# Replacing residues in a nanobody against a DUF523 protein

The target is a bacterial DUF523 domain-containing protein.

Target sequence: MRETVLVSACLLGLATRYDGKRLLEPRARDLLERYRVVPVCPEQLGGLPTPRPPAEILGGDGGAVLSGAARVINARGEDVTGAFLRGAEEVLRLARLLGARQAFLKAQSPSCGLHPLGVTAALLLREGLEVYEWA

Starting nanobody, numbered sequentially along the chain: QVQLQESGGGLVQPGGSLRLSCAASGFTVEDVSMYWVRQAPEKGLEWVSTIWKGGGATYYKDSVKGRFTVSRDNAKNTLYLQMNSLKPEDAAQYYCARLSRSSGSFGYRGQGTQVTVSS

Predicted structure:
């Protein structure tokens, strides 16, 4: 039985990016051939719409958001920290429910990125998942 | 010391135009996201427009989209708001702002500049 992995939904061509545009990720076919793929969008799972204003972390990285030392603010100046935290927790819940130990996440995302570290990526790493960053 | 100074407000007729300026010191405007917010009498601060740090992507409240343009001149460390097709609803004290890291609010702003639109 193939291992179950989590993948940022936009990498699979779903229109879940903040701007509603589709991302063409050519390596997605390889993932679908090797793994049982579960698409996730932490920002949508946290209750944010598509499209939505883009967001940035103010005062640190995703780890700082988890500890309460930083906030996530969107381009309208609205505090969306709660939505980002809720989404991260839902992704972790899915990982545990499905036995997923790996996640392939979208780079340059305040939720999913590793460099700089996003909120969901930080939570999954803290909880022992392997996280890989894709463009 | 962070300082922001707004200017360029005034009295205009409906349909008129104004260009607001925001001179910044104590920080580089390109390095942070900058905001225009406004406050009418007996109302809270209302977000109007944003220019994103770095590459300068811009965002607007729906009611001003197409009429207002935010920009910045990095060499002069100055933020601008071009306001066209002004409506009575746009009358307010206008502030340029940056967010406070500790509160996540518009804690850094100047004294503001008044925009009045005759009805």
């Amino acid at each position: 039985m193939r291992e179950t992995v989590l993948v940022s939904a936009c990498l699979l061509g779903l229109a879940t990016r903040y701007d509603g545009k589709r991302l063409l990720e050519p390596r997605a076919r390889d993932l679908l051939e090797r793994y049982r793929v579960v698409p996730v969008c932490p920002e949508q799972l946290g209750g944010l719409p598509t499209p939505r204003p883009p967001a940035e972390i103010l005062g640190g990285d995703g780890g700082a958001v988890l500890s309460g030392a930083a906030r996530v603010i969107n381009a309208r100046g609205e505090d969306v920290t709660g939505a980002f935290l809720r989404g991260a927790e839902e992704v972790l819940r899915l990982a545990r429910l499905l036995g997923a130990r790996q996640a392939f996440l979208k780079a340059q995302s305040p939720s999913c990125g590793l460099h700089p570290l996003g909120v969901t990526a930080a939570l999954l790493l803290r909880e022992g998942l392997e996280v890989y960053e894709w463009a | 010391q962070v300082q922001l100074q707004e200017s360029g407000g005034g009295l205009v007729q409906p349909g008129g135009s104004l260009r607001l300026s925001c001179a910044a010191s104590g920080f580089t405007v390109e390095d942070v996201s900058m905001y225009w917010v406004r406050q009418a009498p007996e109302k809270g601060l209302e977000w109007v427009s944003t220019i994103w740090k770095g590459g300068g992507a811009t965002y607007y409240k729906d009611s001003v989209k197409g009429r207002f343009t935010v920009s910045r001149d990095n060499a002069k460390n100055t933020l601008y708001l071009q306001m066209n097709s002004l409506k009575p609803e746009d009358a307010a004290q206008y502030y340029c702002a940056r967010l406070s890291r500790s509160s996540g609010s518009f804690g850094y702003r100047g004294q503001g500049t008044q925009v009045t639109v005759s009805s």

All structures and changes in binding described here are computed, not measured.

## Mutant 1

The binder receives aspartate in place of Ser100, a CDR3 residue that only grazes target Leu58. Bearing this replacement, it is predicted to bind with about the same strength, so the starting sequence remains the working design. Asp100 makes no lasting target contact, which may explain why its charge matters little.

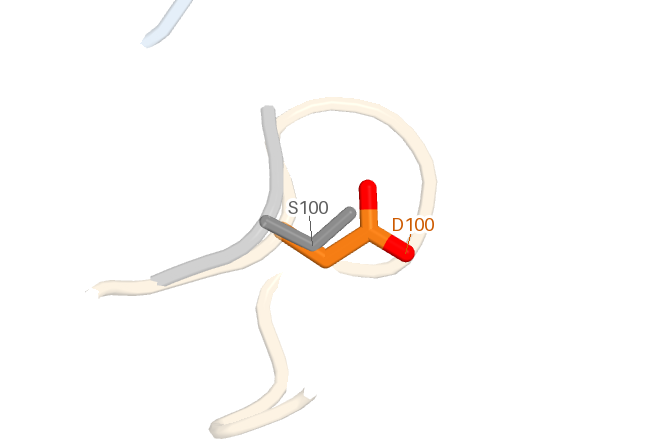
Aspartate (orange) in place of Ser100 (gray), with no target residue (blue in close-ups) near enough to draw. Here and below, any dashes link polar atoms that lie close in one sampled model; the text goes by what most predictions agree on, which may be fewer bonds.

## Mutant 2

This mutant has valine in place of Thr50, a CDR2 residue that rests against target Ala75 and hydrogen-bonds to its backbone. With valine present, the binder's hold is predicted to loosen greatly, and Thr50 stays. The mutant cannot be placed reliably on the target. Valine has nearly threonine's shape but no hydroxyl, so the missing hydrogen bond is the likely cause.

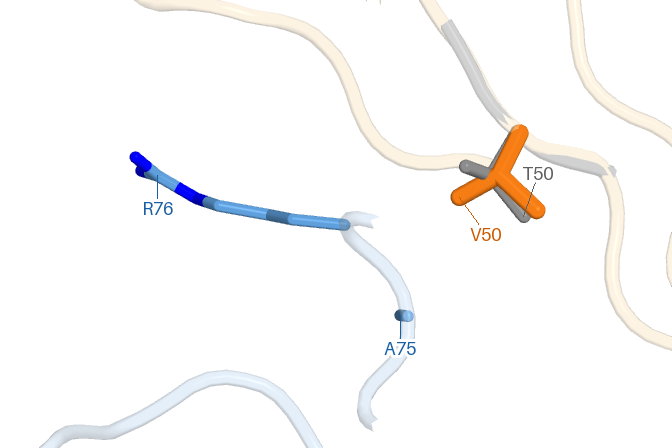
Valine in place of Thr50, overlaid on the earlier pose beside target Ala75 and Arg76.

## Mutant 3

Next comes tyrosine in place of Lys53, which forms a salt bridge from CDR2 to target Glu56. Carrying tyrosine, the modelled complex appears less stable than the working design's, so lysine is retained. The new contacts are uncertain. Tyrosine gives up the positive charge, and its bulky ring may be poorly positioned to offer a hydrogen bond instead.

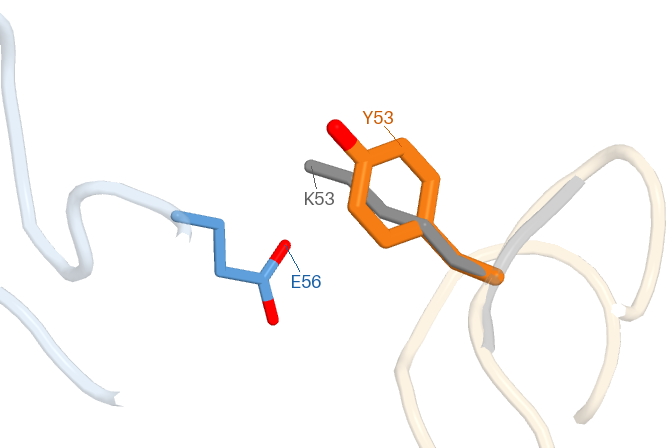
Tyrosine in place of Lys53, overlaid on the earlier pose beside target Glu56.

## Mutant 4

Three replacements arrive together: valine in place of Ser33 and glutamate in place of Tyr35 in CDR1, and glycine in place of Ser103 in CDR3. Ser33 hydrogen-bonds to target Glu56, Tyr35 lies against target Gly77, and Ser103 bonds through its backbone to target Arg71.

If the binder takes on all three, its predicted engagement is severely impaired, and none is kept. No dependable arrangement emerges. Losing the Ser33 hydroxyl or burying a charge at 35 could each hurt, but this mutant cannot separate the causes.

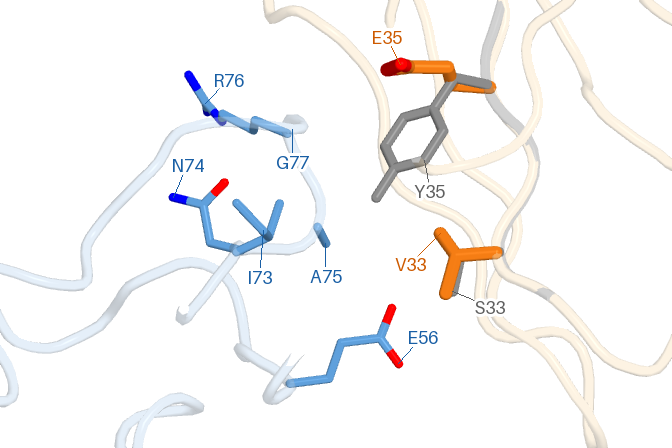
Glutamate in place of Tyr35 and valine in place of Ser33, overlaid on the earlier pose near target Glu56 and Ile73 through Gly77.

## Mutant 5

CDR3 receives tryptophan in place of both Arg101 and Ser102, and serine in place of Phe106. Arg101 leans on target Leu58, Ser102 skims target Arg71, and Phe106 brushes target Arg76 and Gly77.

The computed effect is reduced engagement, so the working design stands. How this mutant sits is unresolved. Two large neighbouring rings may crowd the loop, or the Phe106 ring may be missed.

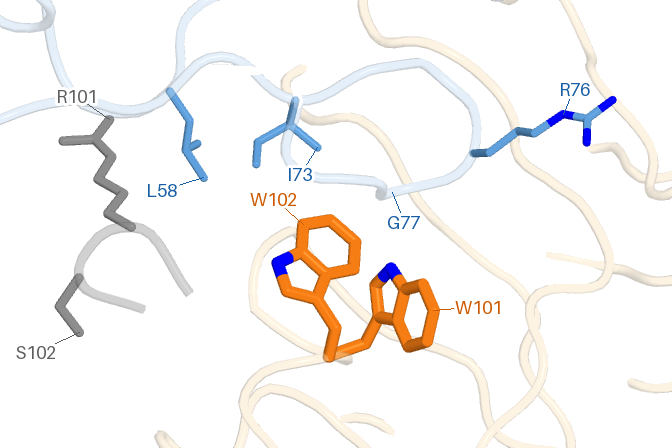
Tryptophan in place of Arg101 and Ser102, overlaid on the earlier pose near target Leu58, Ile73, Arg76 and Gly77.

## Mutant 6

Here the only replacement is histidine in place of Arg101, the CDR3 residue lying against target Leu58. This binder is expected to bind more avidly, and it becomes the working design.

His101 keeps the Leu58 contact and adds a hydrogen bond from its backbone to target Arg71. Elsewhere, binder Phe106 settles onto target Gly77, while binder Thr50 loses its packing against target Ala75. A compact, mostly neutral ring may let the loop approach the positive Arg71 more easily than another arginine does.

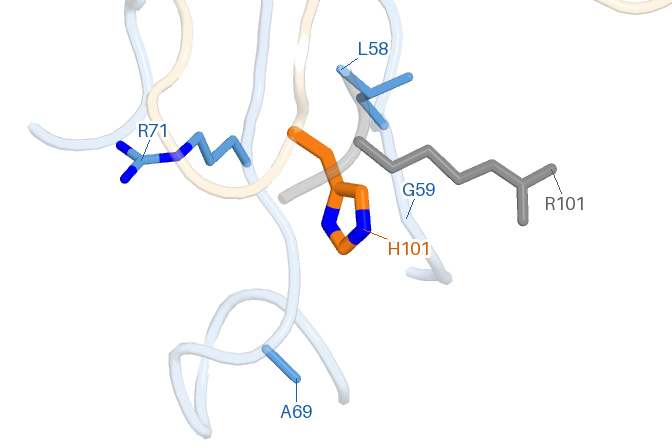
Histidine in place of Arg101, with target Leu58, Gly59, Ala69 and Arg71.

## Mutant 7

CDR1 takes isoleucine in place of Val29, which has no persistent target contact. Bearing isoleucine, the binder has essentially unchanged predicted affinity, and valine stays. Ile29 also remains off the interface, where an extra carbon probably matters little. Binder Tyr35 gains a hydrogen bond to the backbone of target Asn74, without evident benefit.

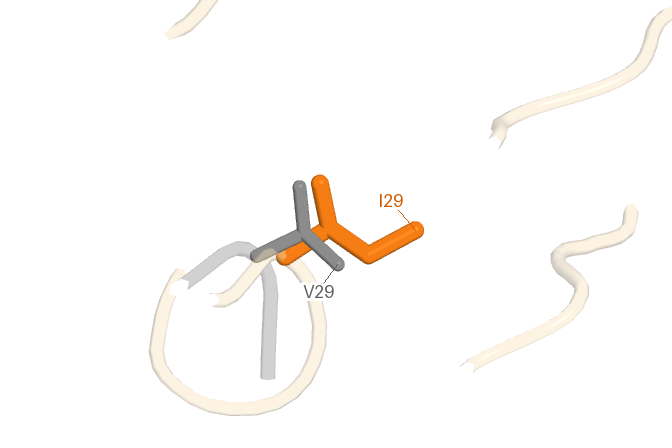
Isoleucine in place of Val29, with no target residue near enough to draw.

## Mutant 8

This mutant combines glutamate in place of Lys53, arginine in place of Tyr59 and asparagine in place of Ser100. In CDR2, Lys53 pairs with target Glu56 and Tyr59 covers target Pro54 and Ala75; Ser100 just reaches target Leu58.

With all three present, the modelled hold loosens sharply, and the set is dropped. No trustworthy placement is found. Glutamate at 53 would plausibly repel Glu56, and arginine lacks tyrosine's broad ring, though neither effect is isolated.

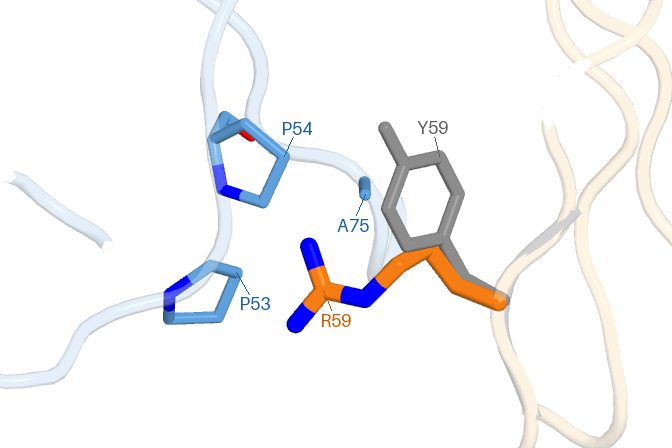
Arginine in place of Tyr59, overlaid on the earlier pose beside target Pro53, Pro54 and Ala75.

## Mutant 9

The replacement is aspartate in place of Phe106, whose ring now extends from CDR3 onto target Gly77. Carrying aspartate, the complex appears less stable in the prediction, so Phe106 remains. The mutant's position is uncertain. Glycine leaves its backbone exposed for a ring to cover, and a short, charged side chain probably does this poorly.

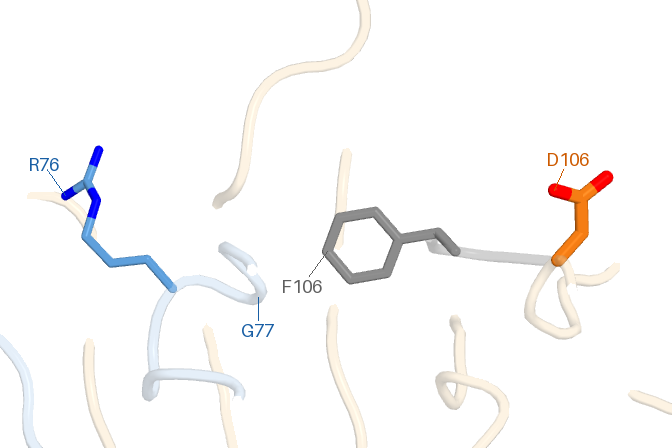
Aspartate in place of Phe106, overlaid on the earlier pose beside target Arg76 and Gly77.

## Mutant 10

CDR1 receives leucine in place of Tyr35, which also rests on target Gly77. If the binder takes on leucine, its engagement is predicted to be preserved, and the working design keeps tyrosine.

Leu35 only brushes target Ala75, Arg76 and Gly77. Binder Thr50, Leu99 and His101 gain packing against target Ala75, Glu56 and Ile73, respectively. Meanwhile, binder Trp52 leaves target Asn74, Phe106 leaves target Gly77, and His101 loses its bond to target Arg71. These gains and losses may roughly cancel.

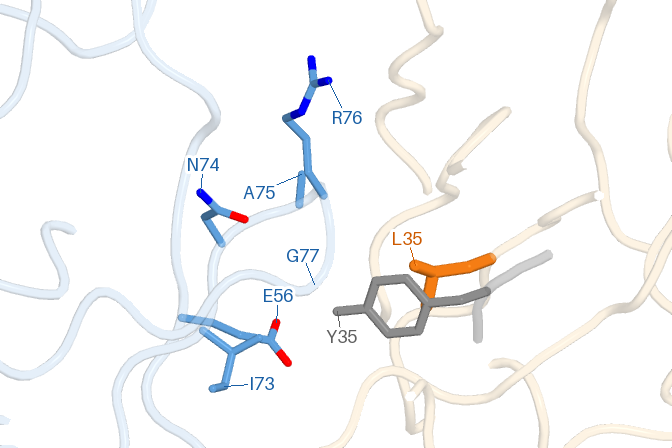
Leucine in place of Tyr35, with target Glu56 and Ile73 through Gly77.

## Mutant 11

This mutant has isoleucine in place of Leu99, a CDR3 residue that touches target Ile73 and Gly77 in the working design. By prediction, the binder with isoleucine should bind more avidly, and it becomes the working design.

Ile99 keeps both contacts and also reaches target Leu58, while binder Trp52 regains contact with target Pro54. Moving the side chain's branch point seems to improve the fit against the hydrophobic Leu58 and Ile73.

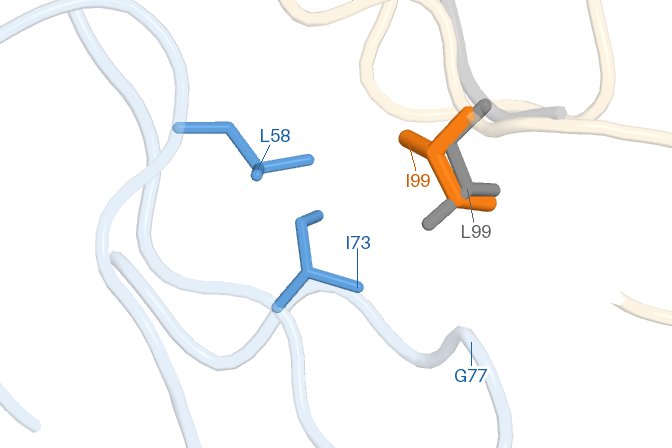
Isoleucine in place of Leu99, with target Leu58, Ile73 and Gly77.

## Mutant 12

The binder receives histidine in place of Lys53, phenylalanine in place of Ile99 and aspartate in place of Ser100. Lys53 holds the salt bridge to target Glu56, Ile99 touches target Leu58, Ile73 and Gly77, and Ser100 has no stable partner. Bearing all three, the binder is predicted to bind more strongly, and they enter the working design.

His53 lies against Glu56 and hydrogen-bonds to it, Phe99 covers Leu58 and Ile73 but not Gly77, and Asp100 remains unengaged. Binder Tyr35 gains a bond to the backbone of target Asn74. Binder His101 now presses against target Arg71, which loses a bond from the backbone of binder Ser102. Asp100 alone made little difference earlier, so the new rings are the likelier contributors, but neither can be credited separately.

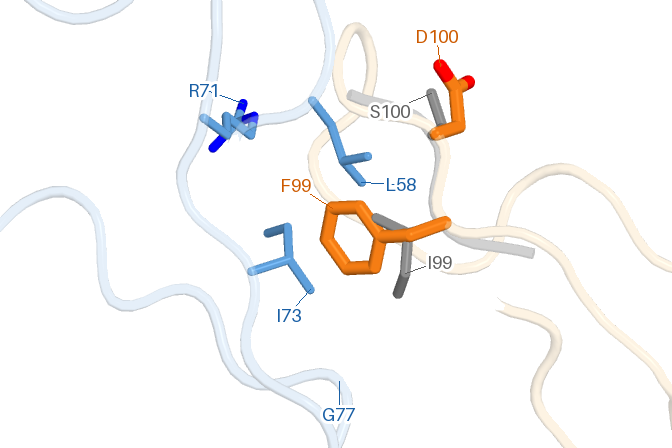
Phenylalanine in place of Ile99 and aspartate in place of Ser100, with target Leu58, Arg71, Ile73 and Gly77.

## Mutant 13

CDR2 takes isoleucine in place of Tyr59, which lies over target Pro54 and Ala75. With isoleucine present, the hold is expected to loosen greatly, so tyrosine stays. The model gives no reliable contacts. Aromatic rings stack well on proline, and a shorter, branched side chain probably cannot cover the same surface.

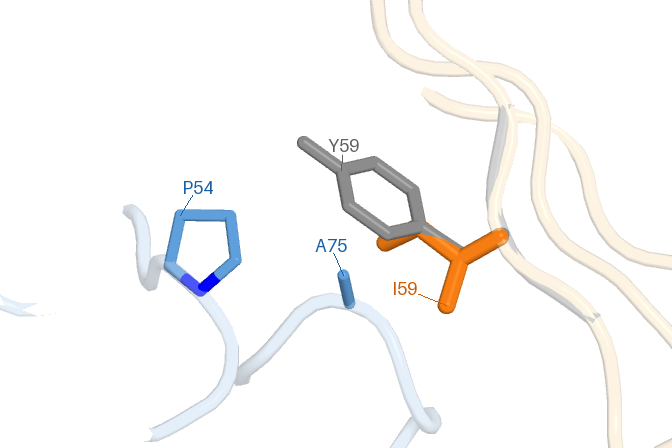
Isoleucine in place of Tyr59, overlaid on the earlier pose beside target Pro54 and Ala75.

## Mutant 14

Next is alanine in place of Gly104, a CDR3 residue in glancing contact with target Arg71. Carrying alanine, the modelled complex appears about as stable as before, and glycine is retained. Ala104 does rest against Arg71, but so small an added contact apparently contributes little.

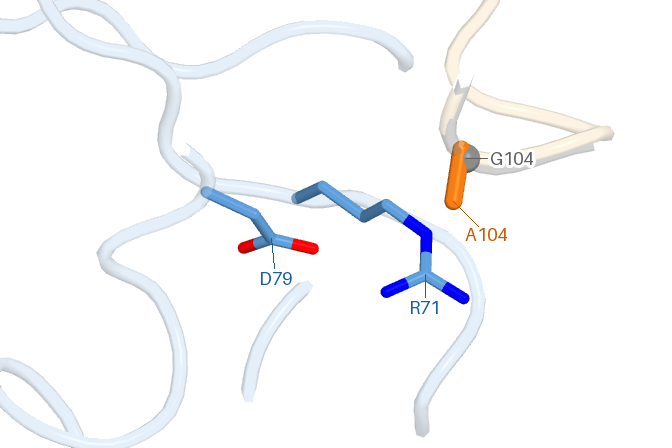
Alanine in place of Gly104, with target Arg71 and Asp79.

## Mutant 15

CDR3 receives tryptophan in place of His101, which touches target Leu58, Gly59 and Arg71 and bonds to Arg71 through its backbone. If the binder takes on tryptophan, its predicted engagement is impaired, so histidine stays. Trp101 keeps the hydrogen bond and the Leu58 and Gly59 contacts but no longer nestles against Arg71. The larger ring may fit this spot less closely.

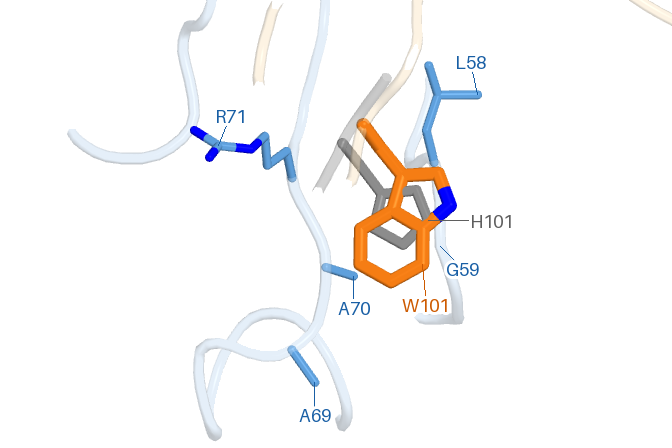
Tryptophan in place of His101, with target Leu58, Gly59, Ala69, Ala70 and Arg71.

## Mutant 16

Glutamate in place of Tyr35 now appears alone. This CDR1 tyrosine rests on target Gly77 and hydrogen-bonds to the backbone of target Asn74. The computed effect is a large reduction in engagement, and tyrosine remains. No convincing placement results. Since leucine was tolerated earlier, a partly buried negative charge is a likelier cause than loss of the ring alone.

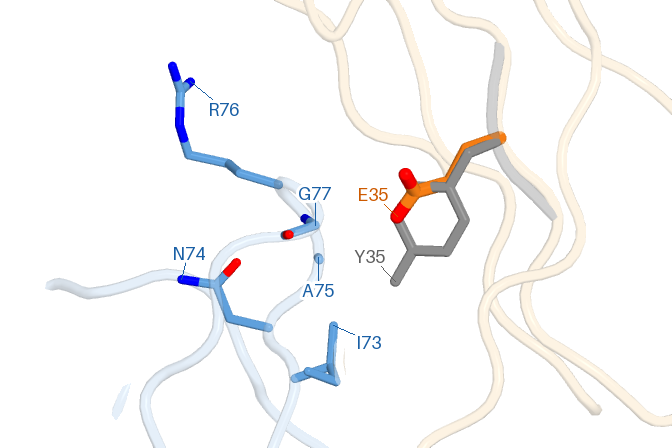
Glutamate in place of Tyr35, overlaid on the earlier pose beside target Ile73 through Gly77.

## Mutant 17

This mutant has valine in place of Phe106, the CDR3 ring on target Gly77. The binder with valine is expected to bind far less avidly, so phenylalanine is kept.

Val106 makes no lasting target contact. Binder Phe99 picks up Gly77, but binder His101 loses both its hydrogen bond and its packing with target Arg71. This suggests that Phe106 also helps hold CDR3 in shape.

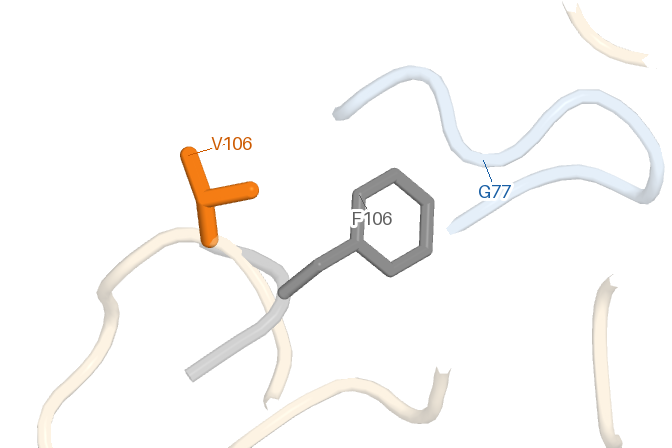
Valine in place of Phe106, with target Gly77.

## Mutant 18

CDR2 receives glutamate in place of Trp52, which spans target Pro54, Ala55, Glu56, Asn74 and Ala75. Bearing glutamate, the binder is predicted to bind much less strongly, and tryptophan stays. The bound arrangement is unresolved, but the replacement probably both removes a broad packing surface and brings a like charge near Glu56.

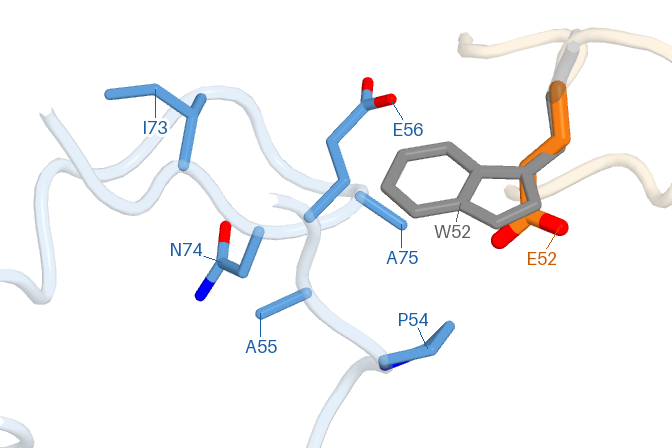
Glutamate in place of Trp52, overlaid on the earlier pose near target Pro54 through Glu56 and Ile73 through Ala75.

## The resulting design

The best design overall is mutant 12, with histidine in place of Lys53, phenylalanine in place of Leu99, aspartate in place of Ser100 and histidine in place of Arg101. It is predicted to bind far better than the starting nanobody, and its interface is modelled with confidence.

Final sequence: QVQLQESGGGLVQPGGSLRLSCAASGFTVEDVSMYWVRQAPEKGLEWVSTIWHGGGATYYKDSVKGRFTVSRDNAKNTLYLQMNSLKPEDAAQYYCARFDHSSGSFGYRGQGTQVTVSS

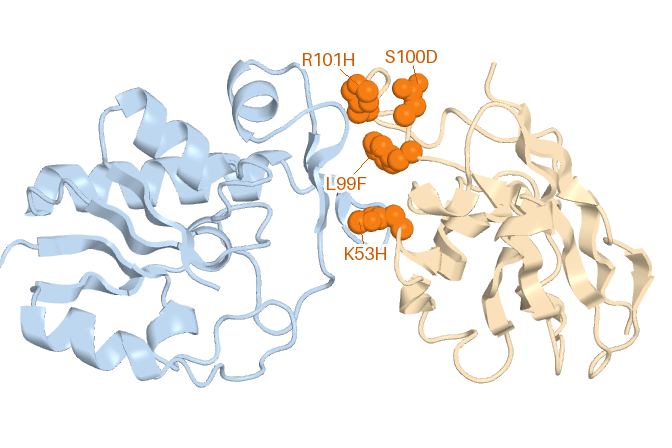
The whole final complex, with the target pale blue, the binder pale orange and side chains that differ from the start as orange spheres.

## What this target wants from a binder

In CDR2, the predictions favor aromatic Trp52 and Tyr59 over target Pro54 and Ala75, and a hydroxyl at binder position 50 for the Ala75 backbone. Target Glu56 is met by binder Ser33 and by lysine or histidine at 53, so a salt bridge appears optional. Framework Trp47 rests on target Arg76, though its importance is untested.

In CDR3, they favor a hydrophobic side chain at 99, such as isoleucine or phenylalanine, against target Leu58 and Ile73. They also favor compact histidine at 101 beside target Arg71, and phenylalanine at 106 on target Gly77. In CDR1, position 35 accepts uncharged tyrosine or leucine. The single replacements at binder positions 29, 100 and 104 make little predicted difference.

The predictions argue against acidic side chains at binder positions 35, 52 and 106, and possibly 53, and against tyrosine at 53 or tryptophan at 101. They also disfavor valine at 50 or 106 and isoleucine at 59, where hydrophobicity alone seems no substitute for a well-placed hydroxyl or ring.